The target is a ModE family transcriptional regulator from Desulfuromonadia, or possibly one domain of it. Its site combines a β-strand near the N-terminus with a long helix bearing both hydrophobic and charged side chains.

Target sequence: MKTIRVRSKVWLEVDGEPLLGDGRERLLLAIQRTGSLNAAAAELGIPYRKVWSQLRQMEEHAPFPLVRRVKGGKGGGSTSLTEQTVALLARYARLKQGLEAMVDEKFREGAQDDL

Starting design, a 68-residue minibinder: MIKKALKYLIELVEVAIEYLKKFNDDFKKDDDDDDPFEVPVSVKIYIYYDGKPIFSAFVILFFFFKKK

Structure prediction before any mutation:
């Protein structure tokens, strides 16, 4: 049976470059969960240098520091998200979830009318 | 069926634009906000038929964010 489906994608940009989207959201959340860039890379299954590169690219356009690093902690240092980054993530997540839900619900209403 | 898919896409775009505007309006309740940061939000909506993307639409609006 052939079906019609809908998908929506939401991301933030600055100067034509992505600032925050699904992938970078997962990256920042992994940093928050693990407390280190190495552990975040392992959790995401990507090279450490990729995590660092992505973070640096985001910080080129972000209006505040994204992470705070603490040296000499257990395991040789730790990395955490700044408060501004946590707030940004929360607001982005609310926007994305609400938009996707609204789009999906509107689509379902239209499909029901085709019965 | 293809014509119905395009009609759905147009309606979905309208809903998305309406949602984004409301989302921003709720943020603006603080009339004396000192310095809101304005960031473009990109939204892409895809319609798939038989597992293949047949239509898409792209919308850009602004997302207001406080630096504090």
């Amino acid at each position: 049976m052939k079906t019609i489906r809908v998908r929506s994608k939401v991301w933030l940009e600055v100067d034509g470059e992505p600032l925050l989207g699904d992938g970078r959201e997962r990256l920042l959340l992994a940093i928050q969960r693990t407390g280190s860039l190495n552990a975040a890379a392992a959790e995401l299954g990507i090279p450490y240098r990729k995590v660092w590169s992505q973070l640096r690219q985001m910080e080129e356009h972000a209006p505040f520091p994204l992470v705070r690093r603490v040296k000499g902690g257990k395991g040789g240092g730790s990395t955490s998200l700044t408060e501004q980054t946590v707030a940004l993530l929360a607001r982005y997540a609310r926007l994305k979830q609400g938009l996707e839900a609204m789009v999906d619900e509107k689509f379902r209403e239209g499909a029901q009318d085709d019965l | 069926m293809i014509k119905k898919a395009l009609k759905y896409l147009i309606e979905l775009v309208e809903v998305a634009i309406e949602y984004l505007k409301k989302f921003n309006d709720d943020f603006k309740k603080d009339d004396d906000d000192d310095d809101p940061f304005e960031v473009p939000v990109s939204v892409k909506i895809y319609i798939y038929y038989d597992g293949k993307p047949i239509f898409s639409a792209f919308v850009i609006l602004f997302f207001f964010f406080k630096k504090k």

The binder pairs its first strand with the target's strand and lays its helix along the target's helix. All structures and binding effects here, however plausible, are computed rather than measured. Each round makes substitutions in the best design so far, called the reference.

## Round 1

What does Y19I+F37V+P40T do to the starting design?

Result: The predicted effect is negative, so the reference stays. In the binder's helix, Tyr19 covers target Leu95, Gly98, Leu99 and Met102, whereas Ile19 reaches only the last two, which may contribute to the loss. On the strand, Val37 and Thr40 preserve their predecessors' contacts.

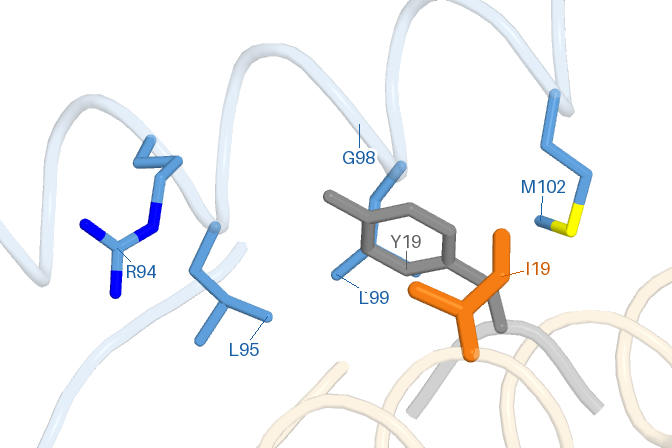
Y19I is shown with the old side chain gray, the new one orange, and target residues including Leu95, Gly98, Leu99 and Met102 blue. Each close-up shows one of several predicted models, with close polar atoms joined by dashes; the text goes by what most predictions agree on, which may be fewer bonds.

## Round 2

How does F23Y+Y49V+D50Q fare?

Result: It is predicted to be very damaging and is dropped. In the reference, binder Phe23 rests against target Arg91, Arg94 and Leu95, while binder Tyr49 and Asp50 meet the target's N-terminus. The variant cannot be placed reliably, so the cause remains unclear.

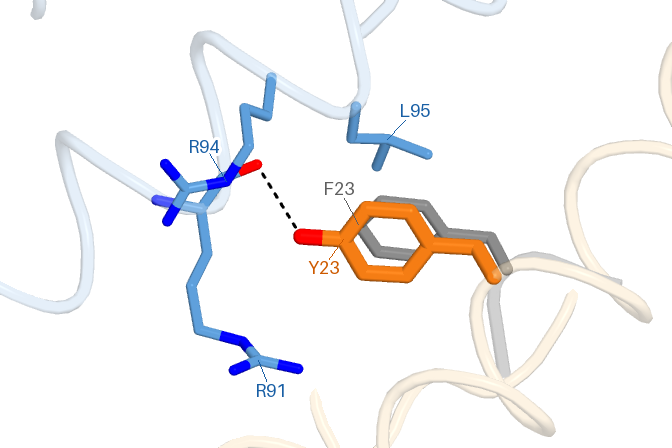
F23Y appears with target Arg91, Arg94 and Leu95.

## Round 3

Does L12I+Y19E+K44Q help or hurt?

Result: This set is expected to hurt and is discarded. No dependable model of the complex emerges. One possible reason is that binder Glu19 brings a charge to the nonpolar patch around target Leu95 and Leu99, previously covered by tyrosine.

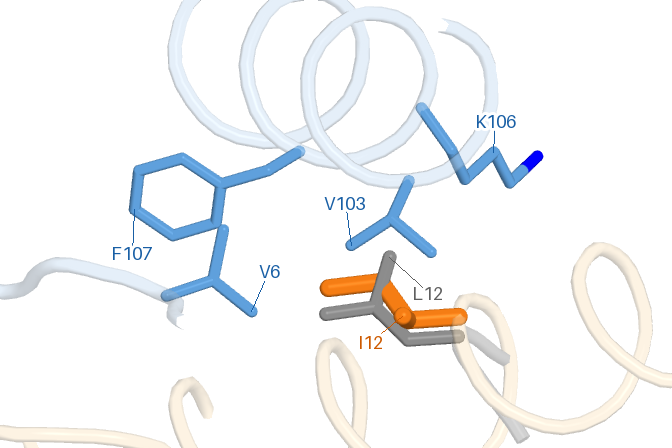
L12I appears with target Val6, Val103, Lys106 and Phe107.

## Round 4

What follows from L12I+D30K+Y46E?

Result: The modelled interaction gets stronger, making this the reference. Binder Ile12 keeps leucine's contacts with target Val103, Lys106 and Phe107 but loses Val6. The binder's loop position 30 still has no lasting contact, and Glu46 retains the backbone hydrogen bond to target Arg7. These contacts do not explain the gain.

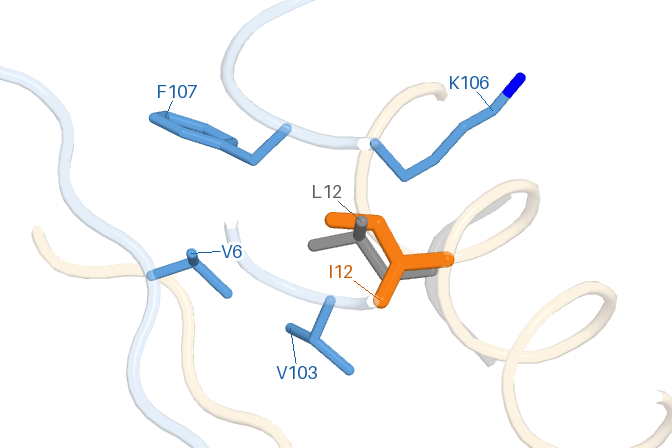
L12I is drawn beside target Val6, Val103, Lys106 and Phe107.

## Round 5

How does E11M+A16V+F63Y compare with the reference?

Result: It is predicted to impair binding and is not kept. On the binder's second strand, Phe63 nestles among target Leu12, Arg91, Tyr92 and Leu95. Tyr63 disengages, perhaps because its hydroxyl suits that largely nonpolar spot poorly. In the binder's helix, Met11 gains contact with target Lys106, while Val16 only grazes the target.

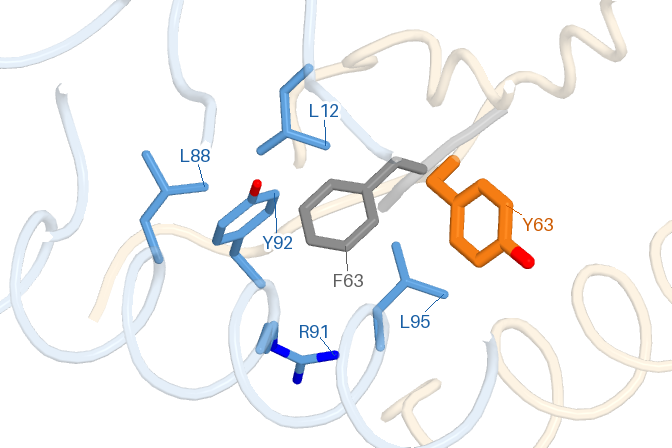
F63Y is shown with target Leu12, Arg91, Tyr92 and Leu95.

## Round 6

What is the effect of Y19F+F23Y+S42N?

Result: The modelled interaction gets weaker, and the reference stands. Binder Phe19 keeps tyrosine's contacts, Tyr23 hydrogen-bonds to the backbone of target Arg91, and Asn42 adds contact with target Glu13. Hydrophobic contacts lost at binder Leu20, Val39 and Phe63 may outweigh these additions.

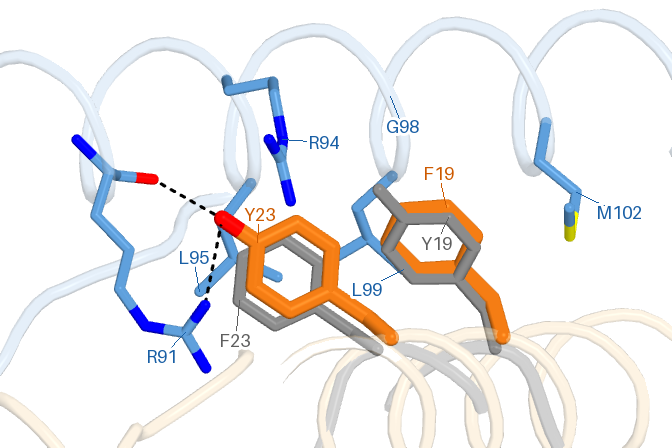
Y19F+F23Y appears with target Arg91, Arg94, Leu95, Leu99 and Met102.

## Round 7

What happens with Y19F+Y48P+D50N?

Result: The predicted effect is strongly negative, and the set is dropped. The variant has no trustworthy placement. Binder Tyr48 ordinarily pairs its backbone with target Arg5; proline lacks an amide hydrogen and fits strands poorly, so it plausibly disrupts this pairing.

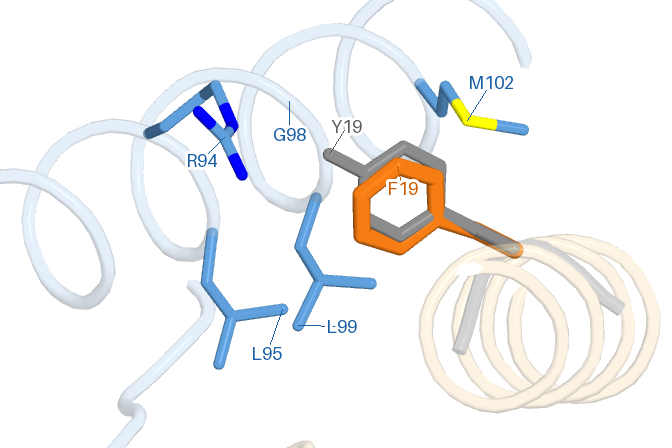
Y19F is drawn with target Leu95, Gly98, Leu99 and Met102.

## Round 8

How does the design respond to Y8F+F27L+Y49K?

Result: These substitutions are expected to hurt considerably and are discarded. Binder Phe8 still lies against target Phe107 but loses hydrogen bonds to Gly110 and Asp114. Binder Leu27 stays on target Arg91, while Lys49 gives up contact with target Lys2, possibly through charge repulsion. No single substitution can be blamed.

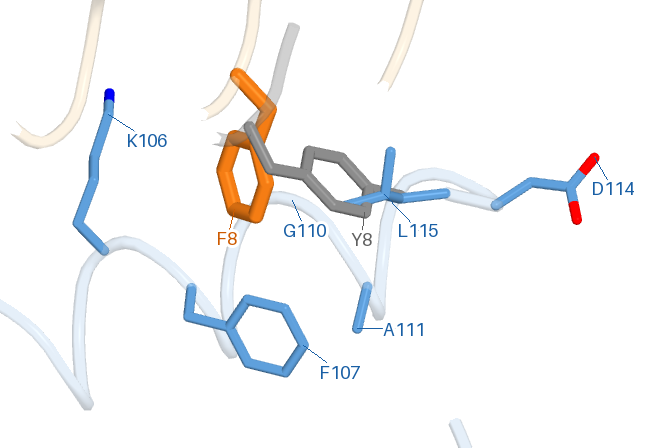
Y8F appears with target Lys106, Phe107, Gly110 and Asp114.

## Round 9

What does D34E+P40T+S42K do?

Result: It is predicted to improve binding and becomes the reference. Binder Lys42 keeps serine's backbone pairing and contact with target Trp11, adding a salt bridge to target Glu13. Binder Thr40 retains its backbone bond to that glutamate and may suit a strand better than proline. Loop position 34 remains uninvolved at the interface.

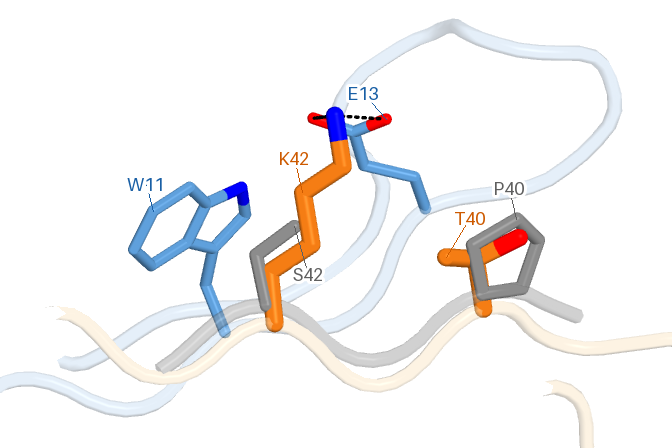
S42K+P40T is shown beside target Trp11 and Glu13.

## Round 10

Does M1F+F37W+Y48F help or hurt?

Result: The combination is predicted to be damaging, so the reference holds. Binder Trp37 adds target Leu19 and Ala62 to phenylalanine's contacts, while binder Phe1 and Phe48 keep the existing partners. However, binder Tyr19, Lys66 and Lys67 lose hydrogen bonds, suggesting that the added bulk may disturb the fit elsewhere.

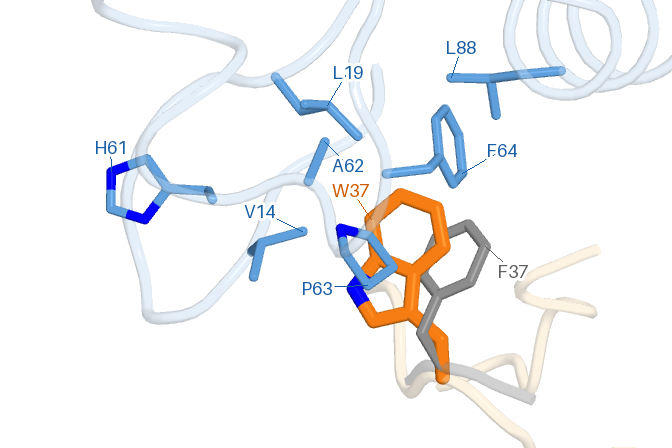
F37W appears with target Val14, Leu19, Ala62, Pro63 and Phe64.

## Round 11

What comes of Y8I+F27E+V39L?

Result: It is predicted to be tolerated, with no clear change, and is not carried forward. Binder Ile8 still touches target Phe107 and Gly110 but loses tyrosine's hydrogen bond. Binder Glu27 trades packing for salt bridges to target Arg91 and Arg94, and Leu39 stays on target Leu12. Gains and losses may cancel.

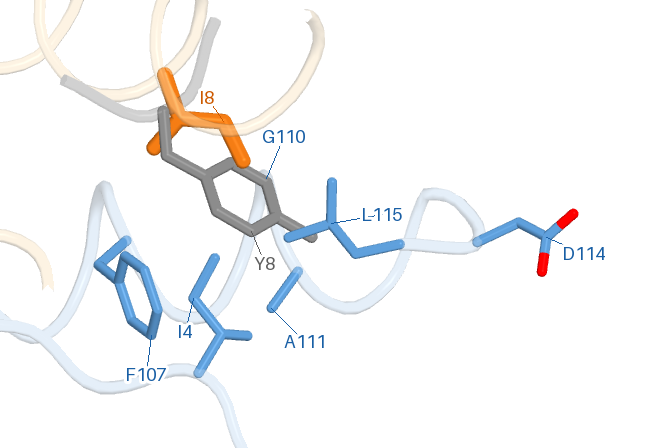
Y8I is drawn with target Ile4, Phe107 and Gly110.

## Round 12

How does V15E+F27E+Y48R fare?

Result: The predicted effect is positive, giving a new reference. Binder Glu15 keeps valine's contacts and adds a salt bridge to target Lys106, while binder Glu27 bridges to target Arg91 and Arg94. Matching these positive charges probably contributes. Binder Arg48 preserves the backbone bond to target Arg5 but sits near the like-charged Arg7, leaving its own contribution uncertain.

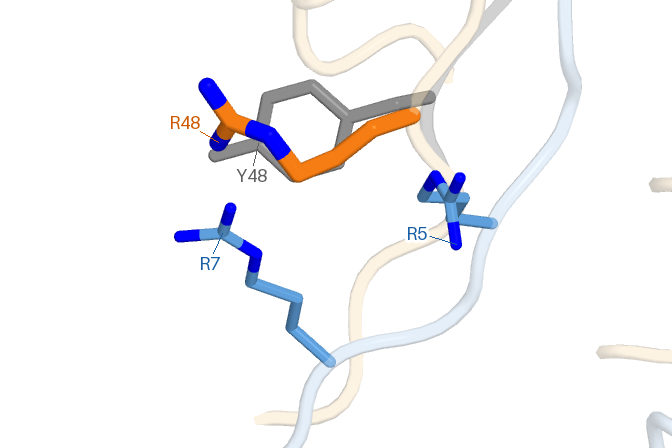
Y48R appears beside target Arg5 and Arg7.

## Round 13

What is the effect of L20F+K44Q+F58L?

Result: The modelled interaction is essentially unchanged, and the reference stays. Binder Gln44 and Leu58 both keep contact with target Trp11, and the backbone bond to target Lys9 survives. In the binder's helix, position 20 moves from target Leu99 to Leu95, apparently exchanging one hydrophobic contact for another.

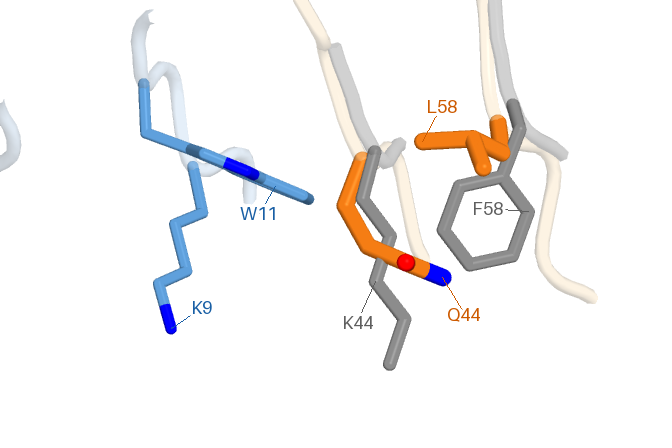
K44Q+F58L is shown with target Lys9 and Trp11.

## Round 14

What follows from F37Y+R48K+F65Q?

Result: The set is expected to hurt and is dropped. Binder Phe65 leans on target Leu88 and Arg91, whereas polar Gln65 only brushes the arginine. Binder Tyr37 also loses target Val14. Lys48 keeps the binder's pairing and packing, so the lost nonpolar contacts seem the likelier cause.

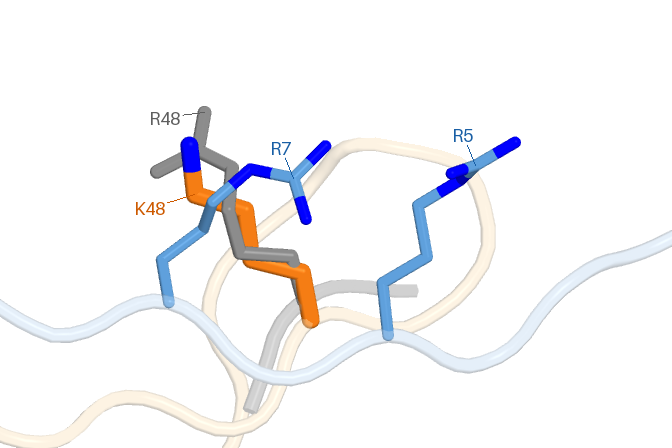
R48K is drawn beside target Arg5 and Arg7.

## Round 15

What happens with I12Y+E15K+E38W?

Result: The modelled interaction gets much weaker, so nothing is kept. Reversing the charge at binder position 15 removes the salt bridge to target Lys106 and probably repels it. The bulkier binder Tyr12 leaves target Lys106 and Phe107 for Val6, Leu99 and Met102. Binder position 38 hardly meets the target either way.

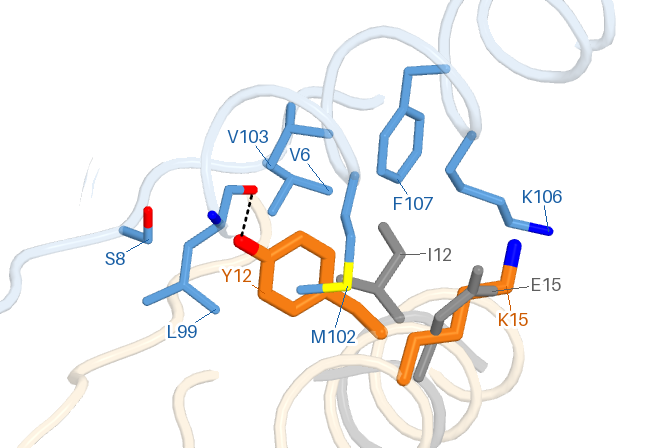
I12Y+E15K appears with target Val6, Met102, Val103, Lys106 and Phe107.

## Round 16

How does K4R+Y19L+R48Y compare with the reference?

Result: It is predicted to impair binding and is discarded. Binder Leu19 cannot make tyrosine's hydrogen bonds to the backbone of target Arg94 and Leu95, and some packing on target Leu99 and Val103 disappears. These losses may outweigh binder Arg4's new salt bridge to target Asp114 and Tyr48's added contact with target Arg5.

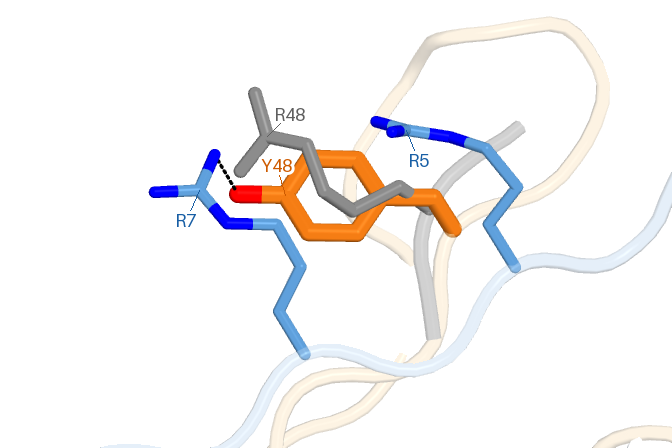
R48Y is shown beside target Arg5 and Arg7.

## Round 17

What does E38W+V43I+Y49L do?

Result: The predicted effect is negative, and the reference stands. Binder Ile43 keeps valine's contacts with target Val10 and Leu99, and Trp38 stays peripheral. Binder Leu49 loses tyrosine's hold on target Lys2 and Ile4, a plausible cause alongside packing lost elsewhere.

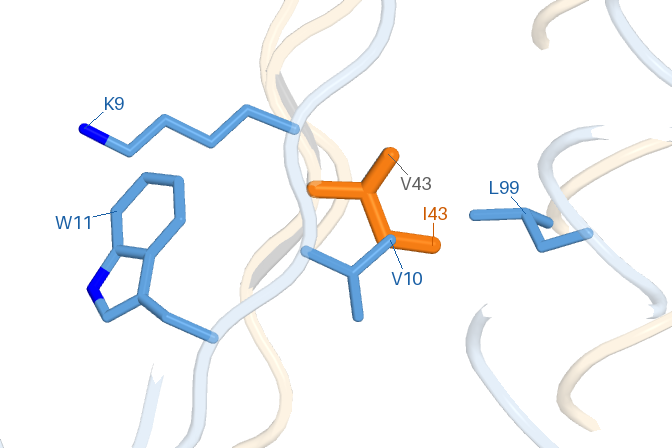
V43I appears with target Lys9, Val10, Trp11 and Leu99.

## What this target wants

The best design comes from round 12 and carries L12I+V15E+F27E+D30K+D34E+P40T+S42K+Y46E+Y48R. It is predicted to bind far better than the start, with a confidently modelled interface.

Final sequence: MIKKALKYLIEIVEEAIEYLKKFNDDEKKKDDDEDPFEVTVKVKIEIRYDGKPIFSAFVILFFFFKKK

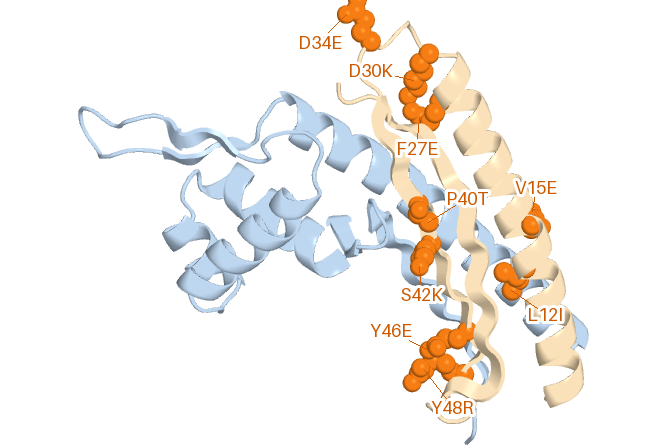
The final complex shows the target in pale blue and the binder in pale orange, with side chains that differ from the start as orange spheres.

Because substitutions come in threes, individual preferences are inferences. The predictions favor a binder strand whose alternate residues from 40 to 48 pair with the target's backbone, with Lys42 facing target Glu13. Between them, the binder's hydrophobic Val41, Val43, Ile45 and Ile47 cover nonpolar target residues.

On the binder's helix, the predictions favor an aliphatic side chain at 12, tyrosine at 19 and phenylalanine at 23, with glutamates at 15 and 27 facing target Lys106, Arg91 and Arg94. They also favor keeping binder Phe37, Tyr49, Phe63 and Phe65, since every set replacing one fares worse. Binder positions 8, 20, 39, 44 and 58 appear to allow some variation.

The predictions argue against proline within the paired stretch, positive charge opposite target Lys106, a bulky ring at binder position 12, and polar replacements on the target's hydrophobic patches.